Client: The target is a nuclear transport factor 2 family protein from Gammaproteobacteria: MSQNAGTHDLQAVQAILMQYFDGLHRADTQKLSSIFDPHARLYAPGVRRSKKQWLELVANRPVPEALGHPFAYQVLSIELCGEQAMAKVSCPLLGRQFIDYLGLLKEDGDWRIVSKLYADNPFTPLNKTEEKPCHT

The starting nanobody, numbered sequentially, is: QVKLQESGGGLVQPGESLTLSCAVSVRDFSDVLAGWYRQAPGKQREMVASILDYEYIYYLDSVKGRFTVSRDNTKNTVKLQMNSLKPEDTAIYYCNAALFEGGDIGSYWGQGTQVTVSS

This is the structural model for those sequences.
């Protein structure tokens, strides 16, 4: 039976999410690679992408930090159940607003992102996190 | 298919001006992060200027005050006005667009246009 170490596992998942935001903001593909499972899959409408394909896109686009874009990523919710978690995050990135649903698993004592579901929301201006009334 | 076409390069004397233009074939240019990079022989490509909107404009330190980036969302173009050109500005200049296409933010490049400032 998995022991729910509540605070410890939640802190570990939160640390992964902070590394994810930093990795996006600095286009740090080594950091992003370290927090994603080797077989992670990334899905958007009409898109099925491997970890490697996604990291190549990150590596070949402008770097938000270098452009002076604000660090405005947010954790919206985390659902933790034993060795699995689902995180909903807001990522205002390079003029786009993404909502990502990140699936995480704990395997051999380590949490990793195994899935990313996301969609583009082009109506969110850079420098604003729009408050959505139906997030609960 | 995203296509970028640069124009306006050429050979000039020091102190002269050039305007580079880049047409970006996309459905929605308004949210495109557009910009200019350059690469001199034997050097790494470096960002010269970038514009998302007029709150977020980047310039390389060595071109500040001499170069101006602008965009025309009705013509889907980004321009680089280059004043007071120096021999060290000699490079191939590339247009770049970062935009949502194919389900994520990707980066797309033109083929480049040569700028030569005679010494």
């Amino acid at each position: 039976m998995s022991q729910n170490a509540g605070t410890h596992d939640l802190q570990a998942v939160q640390a992964i999410l902070m590394q994810y935001f930093d990795g996006l903001h600095r286009a740090d593909t080594q950091k992003l690679s370290s927090i994603f499972d080797p077989h992670a899959r990334l899905y958007a409408p009409g898109v099925r992408r491997s970890k490697k394909q996604w990291l190549e896109l990150v590596a070949n686009r402008p770097v938000p930090e270098a452009l002076g874009h604000p660090f405005a990523y947010q954790v919206l919710s985390i659902e933790l159940c034993g060795e699995q978690a689902m995180a909903k995050v807001s990522c205002p990135l390079l003029g786009r607003q993404f909502i990502d649903y990140l699936g995480l698993l704990k395997e051999d004592g380590d949490w990793r992102i195994v899935s990313k579901l996301y969609a583009d929301n082009p109506f969110t201006p850079l420098n604003k996190t729009e408050e959505k009334p139906c997030h609960t | 298919q995203v296509k970028l076409q640069e124009s306006g390069g050429g050979l000039v004397q020091p102190g002269e001006s050039l305007t580079l233009s880049c047409a970006v074939s996309v459905r929605d240019f308004s949210d495109v992060l557009a910009g200019w990079y350059r690469q001199a022989p034997g050097k790494q490509r470096e960002m010269v200027a970038s514009i998302l909107d007029y709150e977020y404009i980047y310039y390389l330190d060595s071109v500040k005050g001499r170069f101006t980036v602008s965009r025309d969302n009705t013509k889907n173009t980004v321009k680089l006005q280059m004043n007071s050109l120096k021999p060290e500005d000699t490079a191939i200049y590339y247009c770049n667009a970062a935009l949502f296409e194919g389900g994520d933010i990707g980066s797309y490049w033109g083929q480049g246009t040569q700028v030569t400032v005679s010494s």

Consultant: All structures and binding outcomes here come from computation, not measurement.

Client: What does L33M/S50A/I105V do to the nanobody?

Consultant: Predicted affinity decreases sharply, and no reliable pose remains. In the starting design, our reference, CDR1's L33 rests on target P62 and L67, while CDR2's S50 grazes L67. CDR3's I105 nestles among target R61, L93, L94, R96 and F98. Valine may underfill that site, but the substitutions cannot be judged separately.

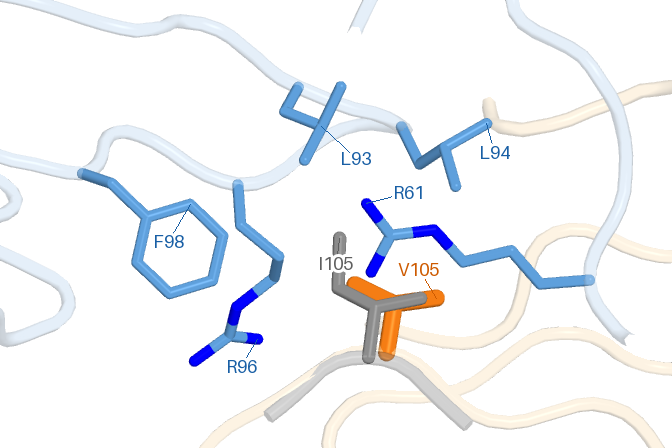
I105V beside target R61, L93, L94, R96 and F98, with the old side chain gray, the new orange and target residues blue. Dashes in these pictures mark polar contacts in a single prediction; some don't hold up in repeat predictions, and the text doesn't count them.

Client: And S50L/Y56F/D104S?

Consultant: Computed binding goes down steeply, leaving the pose uncertain. In the reference, CDR3's D104 hydrogen-bonds to target W54 and Y118 and forms a salt bridge with R61. Serine lacks that charge and reach, a plausible cause, although CDR2 also gains bulk at 50 and loses a hydroxyl near target H69 and P70.

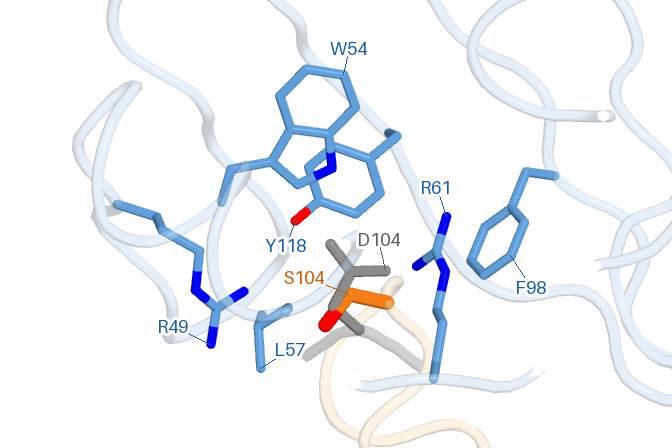
D104S laid onto the earlier pose, near target W54, R61 and Y118.

Client: What about L33I/G103E/I105S?

Consultant: It is predicted to impair binding severely, with no dependable placement. Binder G103 hydrogen-bonds through its backbone to target Y118, and glutamate may crowd that approach. Serine at 105 also gives up most of isoleucine's nonpolar surface, so there are several suspects.

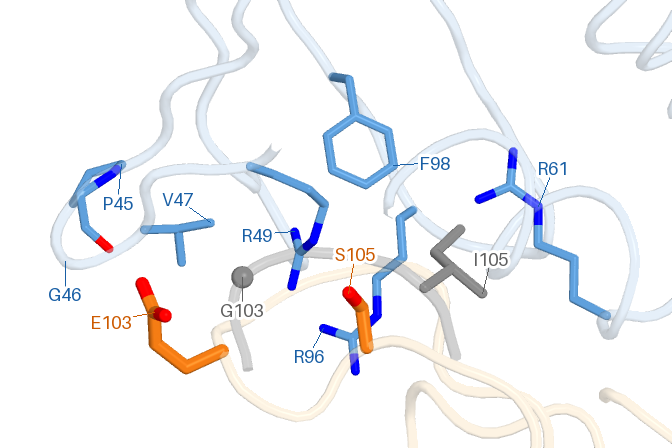
I105S/G103E laid onto the earlier pose, near target V47, R49, R61 and F98.

Client: G103W alone?

Consultant: That is predicted to be very harmful, and the complex becomes uncertain. I infer that tryptophan cannot fit where glycine approaches target Y118, or that the loop needs glycine's backbone freedom.

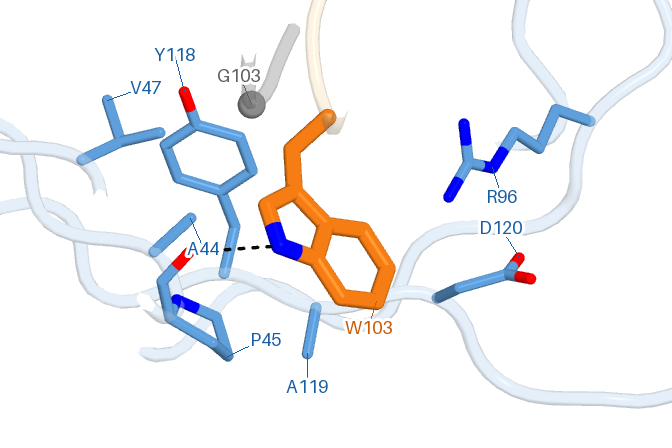
G103W near target A44, V47, Y118 and D120.

Client: How does Y58S fare?

Consultant: Predicted affinity increases, making this the reference. In CDR2, tyrosine leans on target L67; serine keeps that contact and adds a hydrogen bond to L67's backbone. A small polar group seems to suit this spot, even though binder I105 loses its backbone hydrogen bond to target R61.

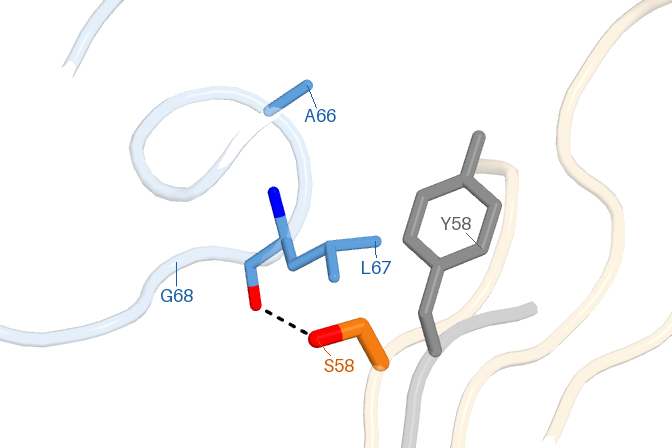
Y58S beside target A66, L67 and G68.

Client: What happens with D31N?

Consultant: Computed binding goes down, so D31 stays. This CDR1 aspartate forms a salt bridge with target R96, whereas asparagine, similar in size but neutral, only brushes it. The lost charge pairing is the likely cost.

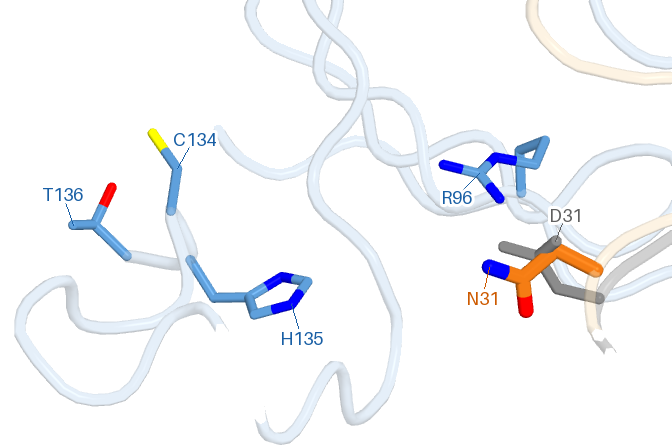
D31N near target R96.

Client: And L52Y/D53P/S58G, all in CDR2?

Consultant: This design is predicted to impair binding greatly and has no trustworthy pose. Binder L52 lies against target G95, and S58 bonds to target L67's backbone. Tyrosine adds bulk and glycine removes the hydroxyl. D53 has no lasting target contact, but proline could distort the loop.

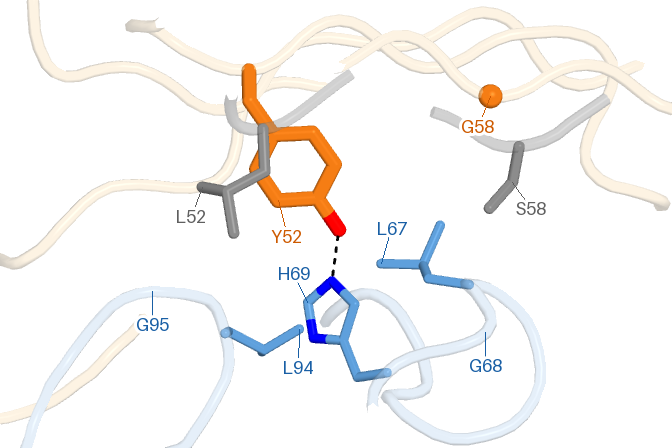
L52Y/S58G near target L67, H69 and G95.

Client: What about S50H/L52I/G103D?

Consultant: Predicted affinity decreases drastically, without a settled pose. Binder G103 now skims target A44, V47, R49 and Y118, where aspartate may not fit. Histidine near target L67 or a differently branched side chain against G95 could contribute too.

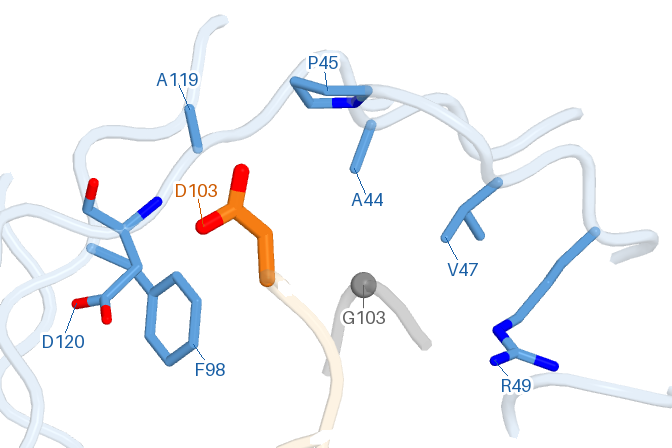
G103D near target A44, V47, R49 and D120.

Client: How about L99I/F100L/S107A in CDR3?

Consultant: The set is predicted to be helpful and becomes the reference. Binder position 99 gains a faint contact with target R96. Leucine at 100 covers target R96, F98 and D120 as phenylalanine does, so a ring appears unnecessary, and alanine at 107 still rests on target R61. Binder I105 regains its backbone bond to R61. No single substitution can take the credit.

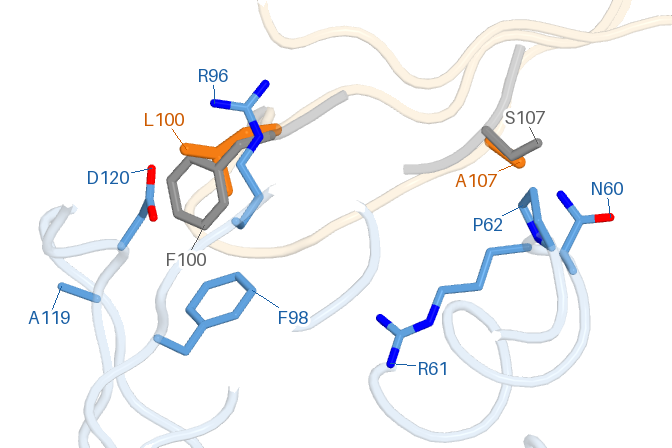
F100L/S107A near target R61, R96, F98 and D120.

Client: What does L52Q/S58G/D104W do?

Consultant: Computed binding goes down heavily, and the pose is unresolved. Tryptophan cannot reproduce binder D104's charged network with target W54, R61 and Y118. The design also drops the S58 hydroxyl and puts a polar group by target G95, so the blame may be shared.

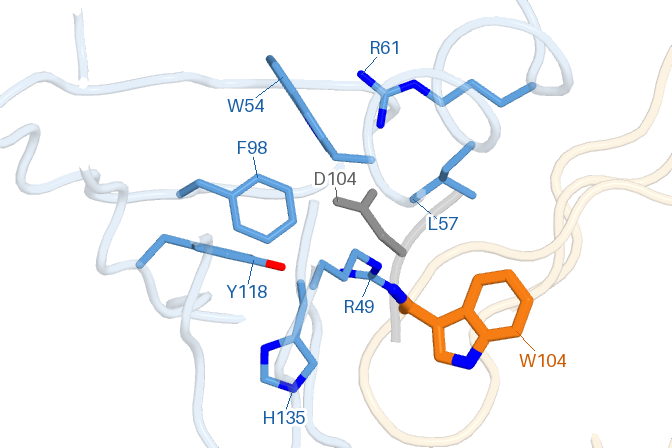
D104W near target W54, L57, R61 and Y118.

Client: And Y56G/G103S/I105V?

Consultant: It is predicted to be highly harmful, with no convincing pose. The binder gives up the ring that touches target P70, adds a side chain near Y118, and shortens the one against L93, L94 and F98. Given G103W, I suspect position 103, though serine is untested alone.

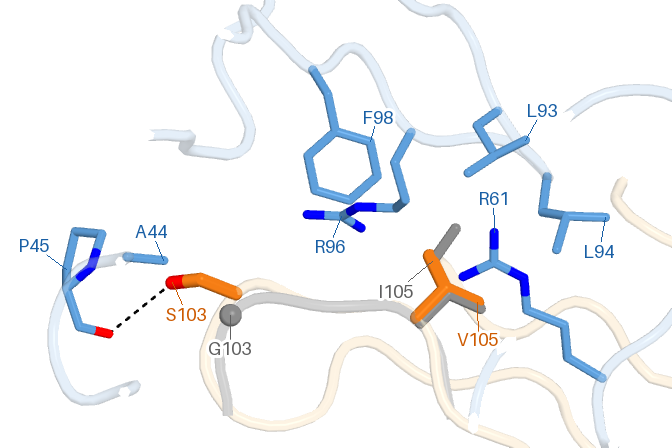
I105V/G103S near target A44, L93, L94 and F98.

Client: What about G106Q?

Consultant: It is predicted to improve binding, and this is the new reference. Glycine at this CDR3 position hardly reaches target L57, while glutamine lies against it, probably covering exposed nonpolar surface. Meanwhile, binder D31 gains a backbone hydrogen bond to target R96, and binder I105 loses its own to R61.

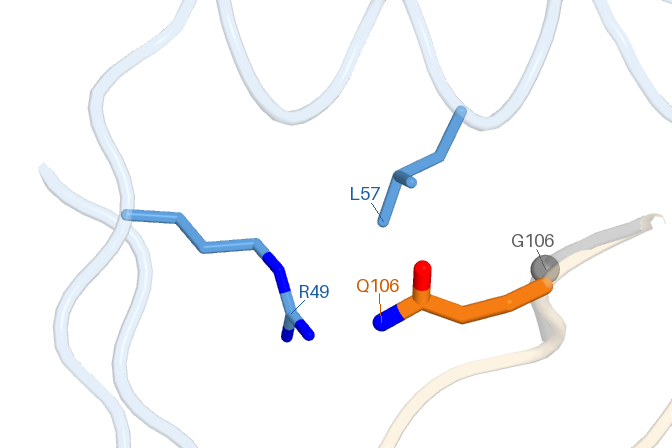
G106Q beside target R49 and L57.

Client: And D31E?

Consultant: Predicted affinity is essentially unchanged, so the reference keeps D31. Aspartate now holds target R96 through a backbone hydrogen bond; glutamate retains that and adds a salt bridge. The contacts do not explain why this brings no gain, but either acid seems acceptable.

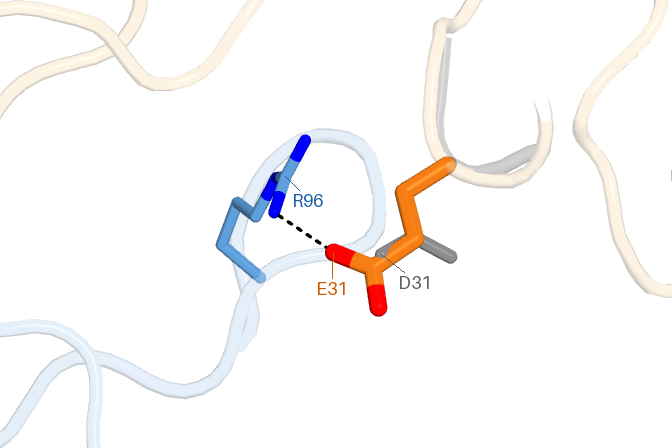
D31E beside target R96.

Client: What happens with Y56N/S58N/D104N?

Consultant: Computed binding goes down a long way, and no pose is credible. Asparagine at 104 keeps aspartate's shape but cannot form the salt bridge to target R61. That suggests charge matters, although the CDR2 substitutions beside target P70 and L67 confound the comparison.

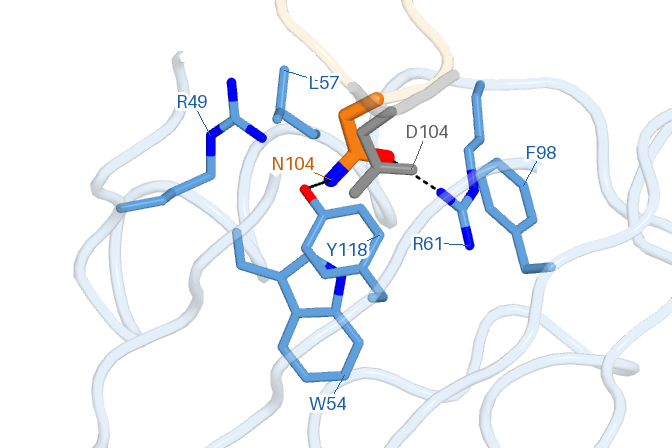
D104N near target W54, R61 and Y118.

Client: How does L52M fare?

Consultant: It is predicted to be harmless, with no real gain, so L52 stays. Methionine keeps leucine's contact with target G95 and also reaches H69. Either nonpolar chain apparently serves here.

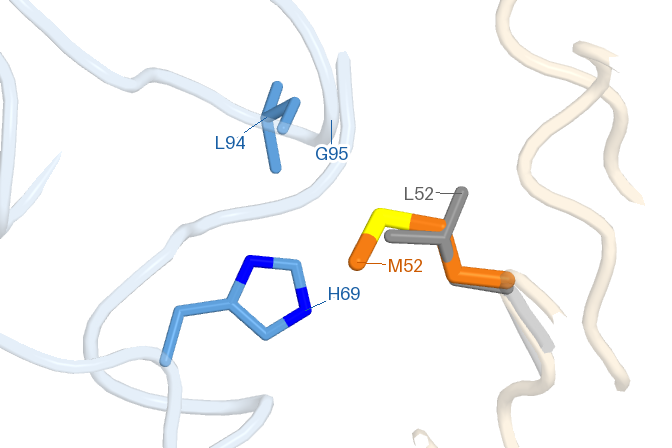
L52M near target H69, L94 and G95.

Client: And V32A/Y56T/G102F?

Consultant: Predicted affinity increases, and the design becomes the reference. In CDR1, alanine at 32 newly grazes target R96. Threonine at 56 lets go of target P70, and binder L33 leaves target L67. In CDR3, phenylalanine at 102 preserves glycine's backbone hydrogen bond to target R49. These contacts do not explain the gain or show which substitution supplies it.

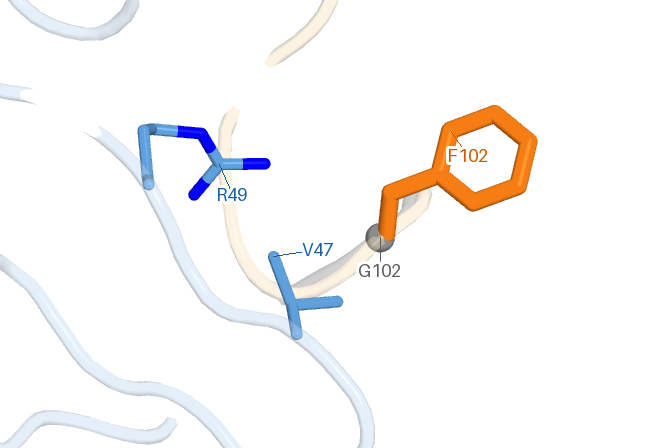
G102F beside target V47 and R49.

Client: What about G103I?

Consultant: It is predicted to impair binding badly, so glycine stays. Isoleucine presses on target A44, V47, Y118, A119 and D120, far more contact than glycine makes. However, binder F102 loses its hydrogen bond to target R49, and binder D104 loses both its bond to target W54 and its salt bridge to R61. The added bulk seems to push the neighbors out of position.

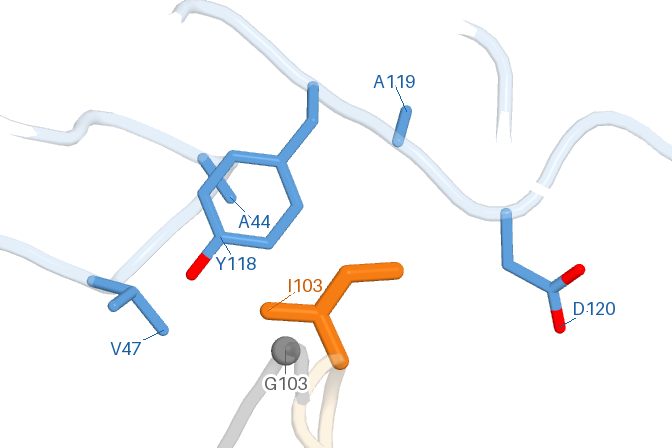
G103I against target A44, V47, Y118, A119 and D120.

Client: Which design is best overall?

Consultant: The one carrying V32A/Y56T/Y58S/L99I/F100L/G102F/G106Q/S107A. Its predicted affinity is far above the start's, and its interface is confidently modelled: QVKLQESGGGLVQPGESLTLSCAVSVRDFSDALAGWYRQAPGKQREMVASILDYETISYLDSVKGRFTVSRDNTKNTVKLQMNSLKPEDTAIYYCNAAILEFGDIQAYWGQGTQVTVSS

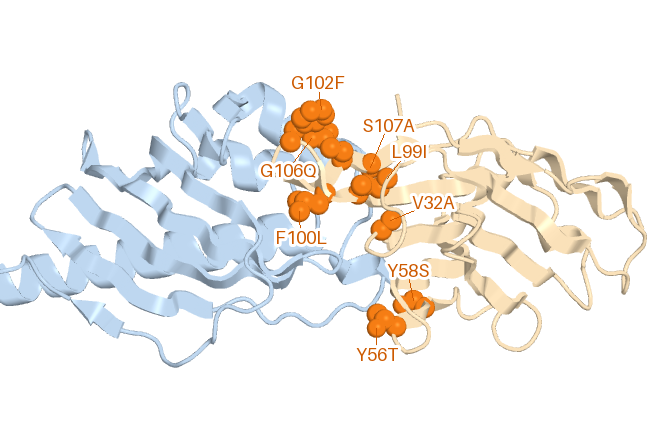
The final complex, with the target pale blue, the binder pale orange and side chains that differ from the start as orange spheres.

Client: What does this target want from a binder?

Consultant: The predictions favor an interface carried by CDR3. Aspartate at 104 links target W54, R61 and Y118, and isoleucine at 105 fills the site by target L93, L94 and F98. Every design replacing either fares poorly, though always with other substitutions present. Around them, the models favor glycine at 103, leucine at 100 against target F98, a backbone bond from 102 to target R49, and glutamine at 106 over target L57.

Beyond CDR3, they favor an acid at 31 near target R96, serine at 58 for target L67's backbone, and leucine or methionine at 52 by target G95. Binder L33 and M47 add nonpolar contact with target P62 and L67, respectively.

They argue against neutralizing 31, disturbing 104 or shrinking 105, and most directly against bulk at 103, where extra contact can cost the polar bonds on either side.